Shaping a minibinder against the endoribonuclease YbeY

The target, YbeY from Myxococcia: MPVTLLRRRRKGAAGGSTLVVRRAVLEALADASAEARSVAVLLTDDAEIRGLNAGFRGFDKPTDVLAFALDDAGESAEAAPTEGESAKGEGELGDIVISVERARSQAASRRVTLDSELELLAVHGALHLLGYDHDVPARAKRMRAKTRAIRARLRRGRT

The starting binder, 64 residues long: SDNAEFDDLRDVMSNEDHSLPMYPVMLPVVIELLESGTMSPEQIAFLKKAKAELERKVAEKEAQ

The site is a stretch of YbeY's strands with neighbouring loops and helices. The binder's first helix lies along target residues Thr4 to Arg9, and the following loop reaches target Ser38, Glu92 and Asp95. Its second helix sets Met22, Pro24 and Val25 against a hydrophobic patch that includes target Leu42, Leu52 and Phe56.

Nothing here comes from an assay: every structure and every outcome is computed. Each design makes one or more swaps in the incumbent, the best binder so far, and is compared with it.

Design 1. The D17Q/M22Y/K61V variant looks like a worse binder than the incumbent in the prediction. Binder Tyr22 still touches target Ala40, Leu42 and Asp95, but loses methionine's contact with Val41 and its backbone hydrogen bond to Asp95. Binder Gln17 gives up a backbone bond to target Ser38, while position 61 is marginal either way. A rigid ring may fit less well than methionine, though no swap is isolated.

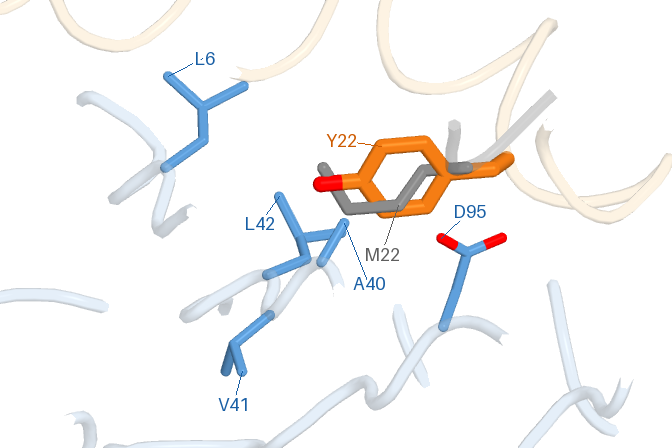
M22Y near target Ala40, Leu42 and Asp95, with the old side chain gray, the new one orange and target residues blue. Throughout, dashed lines are the polar contacts of just the one model drawn; only those that persist from model to model count as bonds in the text.

Design 2. For this binder, V12L/M22R/V29K is predicted to hinder binding severely. No reliable placement emerges. Binder Val12 had rested on target Thr4 and Leu5, Met22 on Ala40 to Leu42, and Val29 on Arg8. Charge in a hydrophobic patch, or lysine beside arginine, could be responsible.

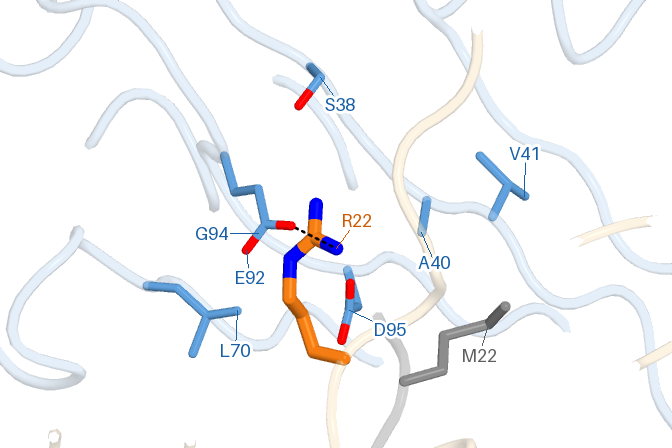
M22R with target Ala40, Val41 and Asp95.

Design 3. The modelled interaction made by the D17T variant loses strength against the incumbent. Binder residue 17 trades its backbone hydrogen bond to target Ser38 for contact with Leu70, and binder Lys61 gains a salt bridge to target Glu75. Since the lost bond involves the backbone, threonine may act by shifting the loop.

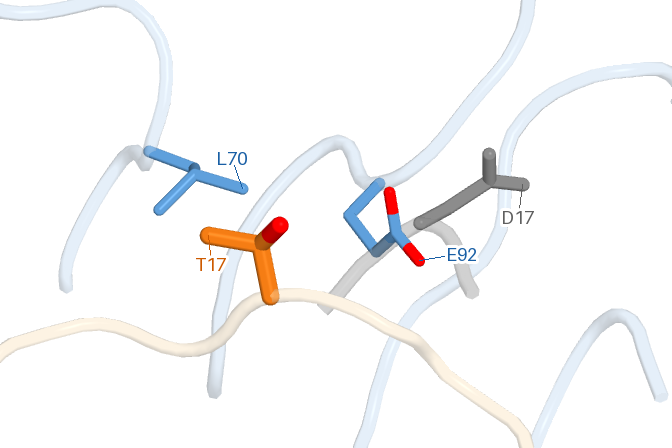
D17T with target Leu70 and Glu92, the old binder overlaid on the new pose.

Design 4. The P28Q variant looks like a far better binder than the incumbent in the model. Binder Pro28, in the second helix, had no consistent contact, whereas glutamine hydrogen-bonds to target Arg8. Its amide suits arginine's donor groups, and removing proline may also steady the helix. This becomes the incumbent, with somewhat rearranged contacts: binder Asn15 now sits against target Glu92, and binder Ser19 bonds to target Asp95.

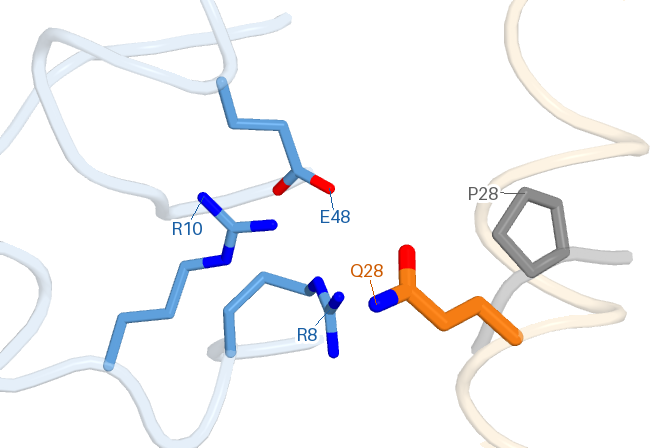
P28Q with target Arg8, Arg10 and Glu48.

Design 5. For this binder, N15Q is expected to hinder binding. The longer loop residue keeps its contact with target Glu92 and adds hydrogen bonds to Thr4 and the backbone of Val39. These apparent gains do not explain the loss, and the swap is set aside.

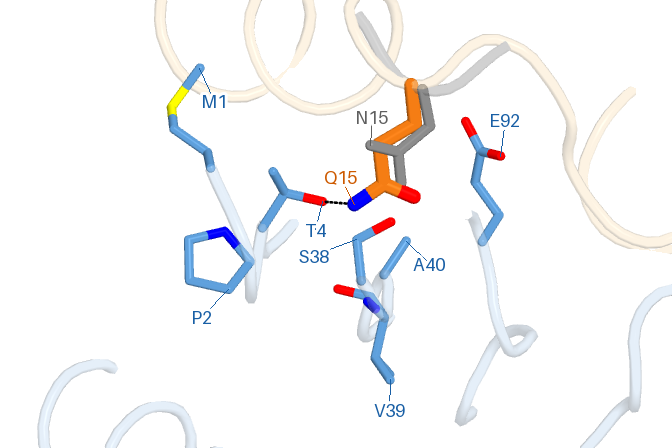
N15Q with target Thr4, Val39 and Glu92.

Design 6. The predicted interaction made by the N15D/H18E/M22Y variant is far weaker than the incumbent's. The model cannot settle on a complex. Binder Asn15 had adjoined target Glu92, and binder His18 had bonded to target Asp95, so both new acids would face like charges. Replacing binder Met22, which lay against target Leu42, may add to the cost.

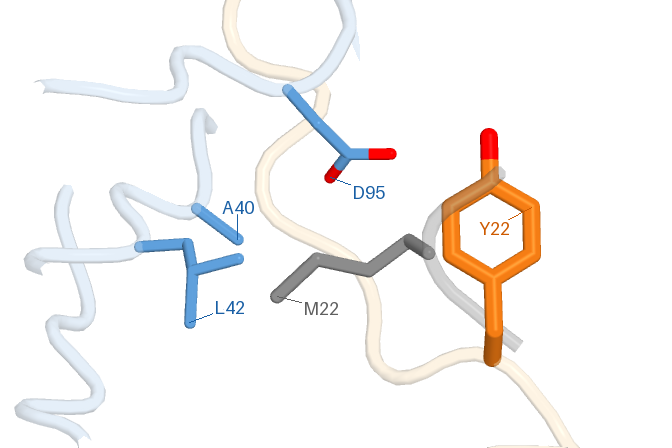
M22Y overlaid on the earlier pose, with target Ala40, Leu42 and Asp95.

Design 7. The D8K/S19Y/V25T variant looks like a far worse binder in the prediction. Its position on YbeY is uncertain. Lysine replaces binder Asp8, which touched target Leu6 near several arginines. Tyrosine replaces the small Ser19 that bonded to target Asp95, and threonine brings a hydroxyl to where Val25 met target Leu42 and Leu52. Any of these could matter.

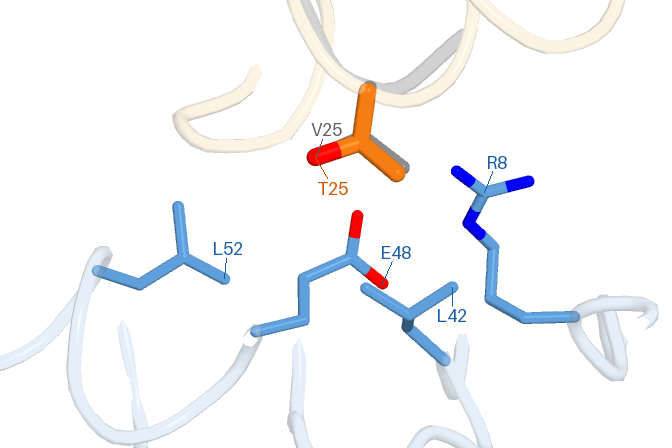
V25T overlaid on the earlier pose, with target Leu42, Glu48 and Leu52.

Design 8. For this binder, N15Q/P24Q/F46Y is predicted to help binding. Binder Gln15 again bonds to target Thr4 and the Val39 backbone. Binder Gln24 reaches target Phe56, which Pro24 no longer consistently touched, while position 46 stays off the interface. Binder Asp11 also gains contacts with target Thr4 and Leu5, and binder Glu5 with target Arg8. N15Q alone was unfavorable, so the benefit presumably needs one or both companions. All three carry forward in the new incumbent.

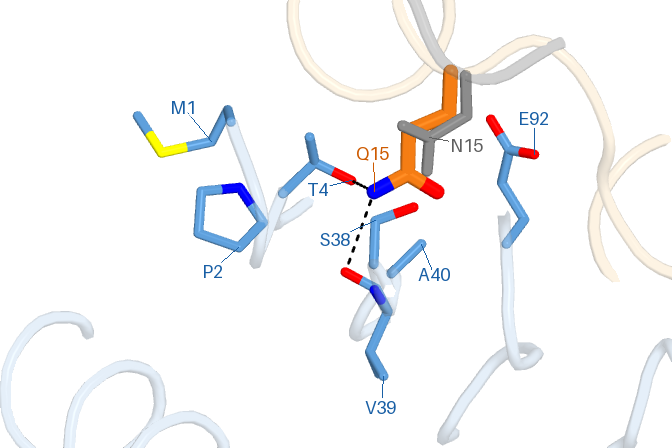
N15Q with target Thr4, Val39 and Glu92.

Design 9. The computed interaction made by the M26P variant loses a great deal of strength. No dependable complex is found. Binder Met26 only grazed target Leu6, so the likelier cause is structural: proline lacks a backbone amide hydrogen and may distort the second helix.

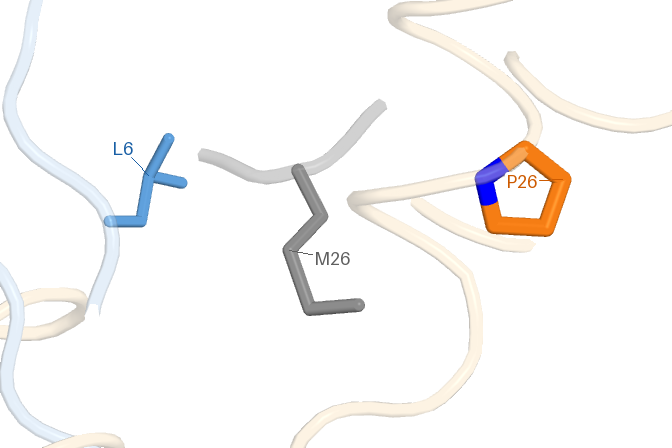
M26P overlaid on the earlier pose, with target Leu6.

Design 10. The D2S/E5D/D8E variant looks like neither a better nor a worse binder in the model. Binder Ser2 drops the salt bridge to target Arg9, but Asp5 forms one there while leaving Arg8. Binder Glu8 retains the bond to the target's Arg7 backbone, and binder Asp11 loses its bonds to target Leu5 and Arg22. The helix seems to tolerate reshuffled acids. The incumbent stays.

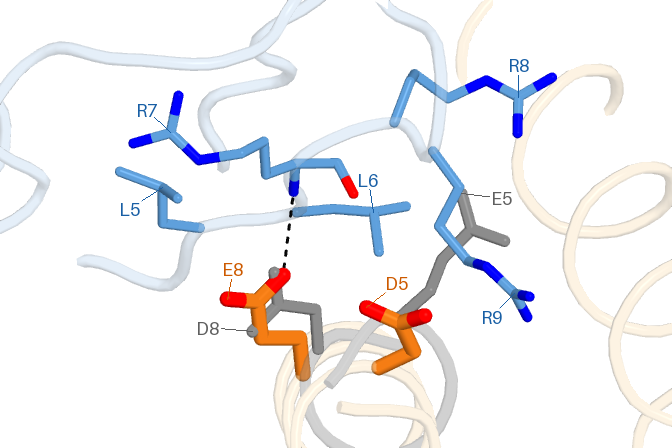
E5D and D8E along target Leu5 to Arg9.

Design 11. For this binder, E16V/D17N/E32Q is predicted to be binding-neutral. Binder Val16 keeps the backbone bond to target Glu92 and removes a like-charge pairing, while Asn17 moves from target Leu70 to Gly74. Binder Gln32 meets target Arg8 with a hydrogen bond in place of a salt bridge. Small gains and losses may cancel, and nothing is adopted.

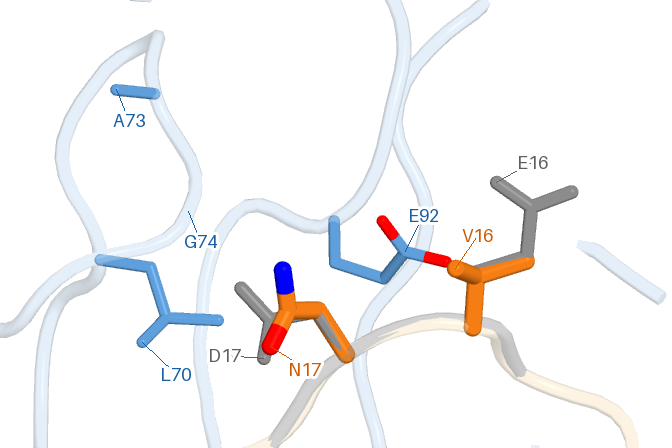
D17N and E16V with target Leu70, Gly74 and Glu92.

Design 12. The modelled interaction made by the S19M/M22Y/Q24V variant falls far below the incumbent's. The binder docks differently. Its Met19 touches target Phe56 and Phe68 but loses serine's bonds to Asp95. Binder Tyr22 leaves target Leu6 and Leu42 for Leu52 and Phe68, bonding to Asp95, and binder Val24 loses target Phe56. The bulkier residues may not fit the original arrangement.

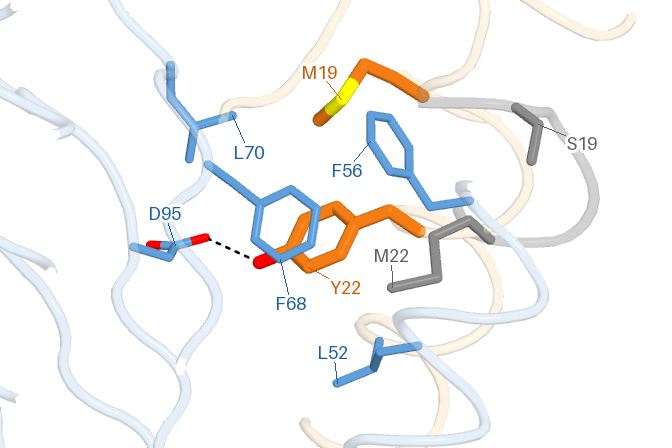
M22Y and S19M with target Phe56, Phe68 and Asp95, the old binder overlaid on the new pose.

Design 13. The D8P/E16D/K61Y variant looks like a much worse predicted binder. Binder Pro8 loses aspartate's contacts with target Leu5 to Arg7, and binder Glu5 loses its salt bridge to target Arg8 and its bond to the Arg9 backbone. Binder Asp16 still faces the like charge of target Glu92, and Tyr61 remains peripheral. Proline disturbing the first helix is a plausible, unisolated cause.

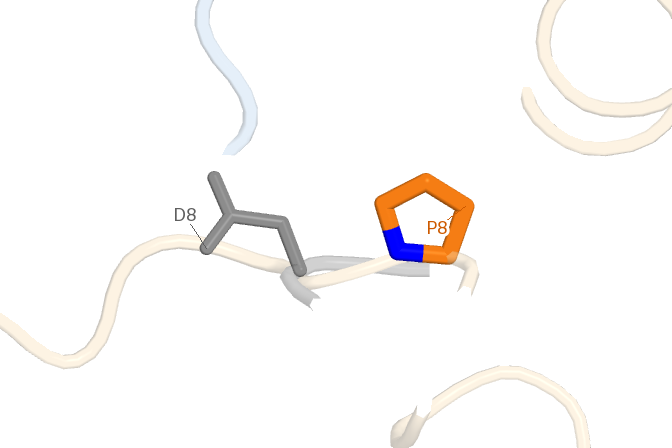
D8P, the old binder overlaid on the new pose, with no target residue near enough to draw.

Design 14. For this binder, E16P is expected to leave binding about the same. Binder Pro16 rests against target Glu92, giving up both the backbone bond and the like-charge pairing. Binder Asp11 also loses its bonds to target Leu5 and Arg22. This loop position appears to accommodate proline, but the incumbent stands.

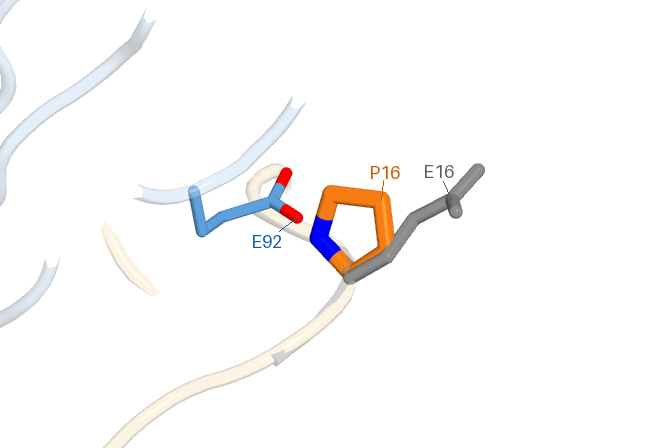
E16P beside target Glu92.

Design 15. The predicted interaction made by the E5Y/L20Y/V25R variant loses much of its strength. No trustworthy placement results. Binder Glu5 had paired with target Arg8, Leu20 had touched Phe56, and Val25 had nestled against Leu42 and Leu52. Losing the acid and pushing arginine between leucines are both plausible costs.

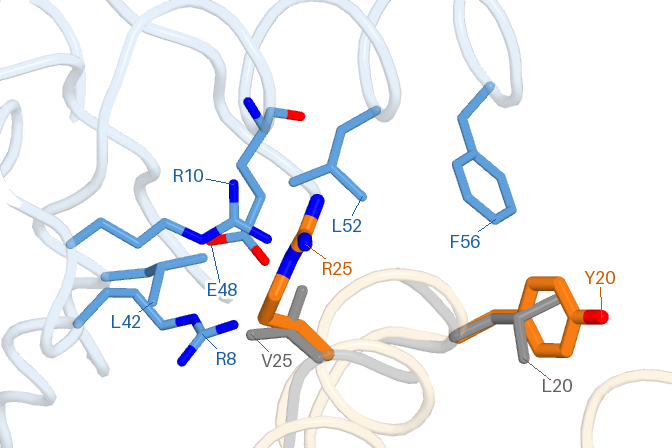
V25R and L20Y overlaid on the earlier pose, with target Leu42, Leu52 and Phe56.

Design 16. The V25W variant looks like a far worse binder in the model. Binder Trp25 keeps valine's target neighbours Leu42, Glu48 and Leu52, adding contact with Arg8 and a hydrogen bond to Glu48. However, binder Leu20 loses target Phe56, Met22 loses target Leu6, and Asp11 loses its bond to target Leu5. The large ring probably pushes the binder out of its close fit.

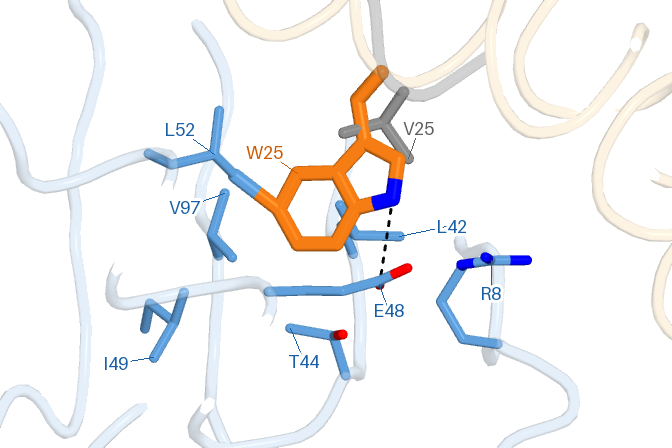
V25W among target Arg8, Leu42, Glu48 and Leu52.

Design 17. For this binder, D17Q makes little difference to predicted binding. Binder residue 17 shifts from target Leu70 to Glu92. Binder Lys61 gains a bond to the target's Gly74 backbone, while binder Glu5 loses some contact with target Arg8. This incumbent seems not to need aspartate here, though the swap is not retained.

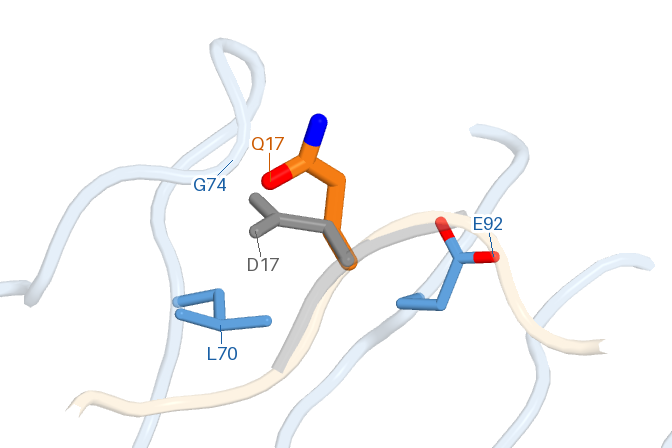
D17Q with target Leu70, Gly74 and Glu92.

Design 18. The computed interaction made by the Q15F/P21K/V25A variant weakens sharply. Binder Phe15 spreads over target Thr4, Ser38, Ala40 and Glu92 but cannot make glutamine's hydrogen bonds. Binder Lys21 leaves target Phe56 and Phe68 for Leu52, and the smaller Ala25 reaches only Leu42. Poorer hydrophobic fit may contribute, but the effects cannot be separated.

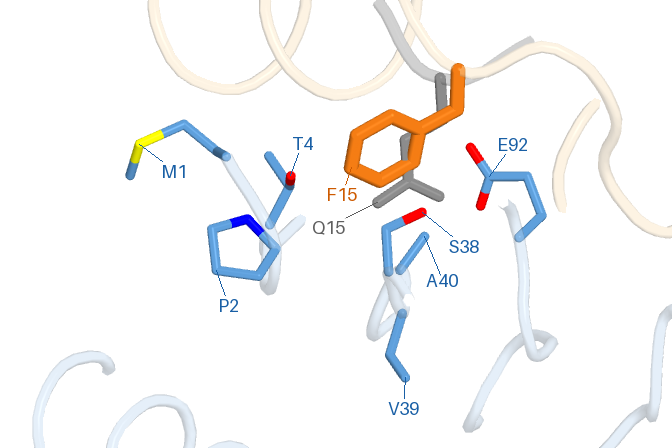
Q15F with target Thr4, Ser38, Ala40 and Glu92.

Design 19. The L9N/Q15H/E16D variant looks like a far worse binder in the prediction. The model finds no convincing complex. Binder Leu9 only brushed target Leu6, but asparagine may destabilize its helix. Histidine may miss binder Gln15's bonds to target Thr4 and Val39, and Asp16 keeps an acid near target Glu92. The cause remains unresolved.

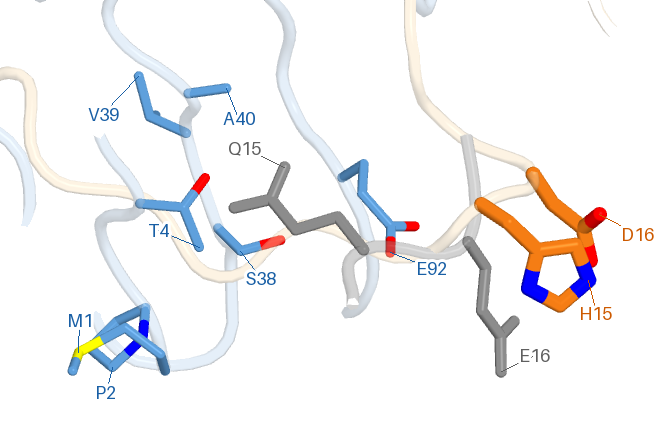
Q15H and E16D overlaid on the earlier pose, with target Thr4, Val39 and Glu92.

The best binder overall is design 8, carrying N15Q/P24Q/P28Q/F46Y. It is predicted to bind far better than the start, with a confidently modelled interface.

Its sequence: SDNAEFDDLRDVMSQEDHSLPMYQVMLQVVIELLESGTMSPEQIAYLKKAKAELERKVAEKEAQ

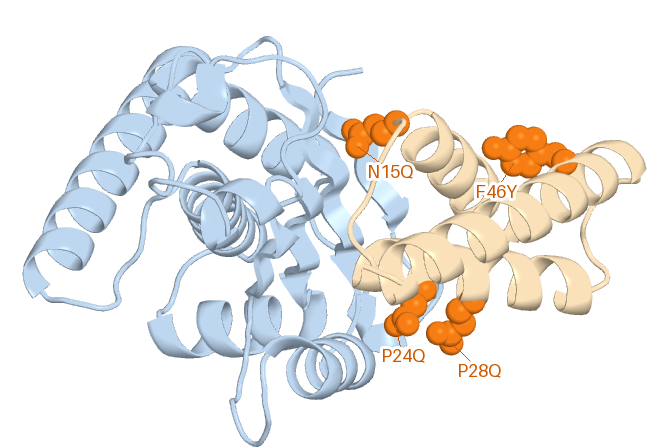
The final complex, with the target pale blue, the binder pale orange and side chains that differ from the start as orange spheres.

The predictions favor a binder that matches three kinds of surface on YbeY. The basic edge around target Arg8 and Arg9 suits acids on the binder's first helix, especially at positions 5 and 8, with some latitude in length. Glutamine in place of binder Pro28 gives the clearest single gain, although its bond to target Arg8 is not among the final design's main contacts.

The acidic region at target Glu92 and Asp95 is met by the binder's loop, where His18 and Ser19 supply hydrogen bonds. Binder Gln15 bonds to nearby target Thr4 and Val39 but is favored only alongside its companion swaps. Binder positions 16 and 17 are more forgiving, though threonine at 17 was unfavorable in the starting design.

The hydrophobic patch of target Leu42, Leu52, Phe56 and Phe68 is served by binder Leu20, Pro21, Met22 and Val25, with Gln24 also against Phe56. Position 25 appears to want a compact nonpolar side chain, and position 22 a flexible one, though 22 was only changed in combination. The predictions argue against bulky rings or charges at those two positions, extra acids facing target Glu92 and Asp95, and new prolines within the contacting helices.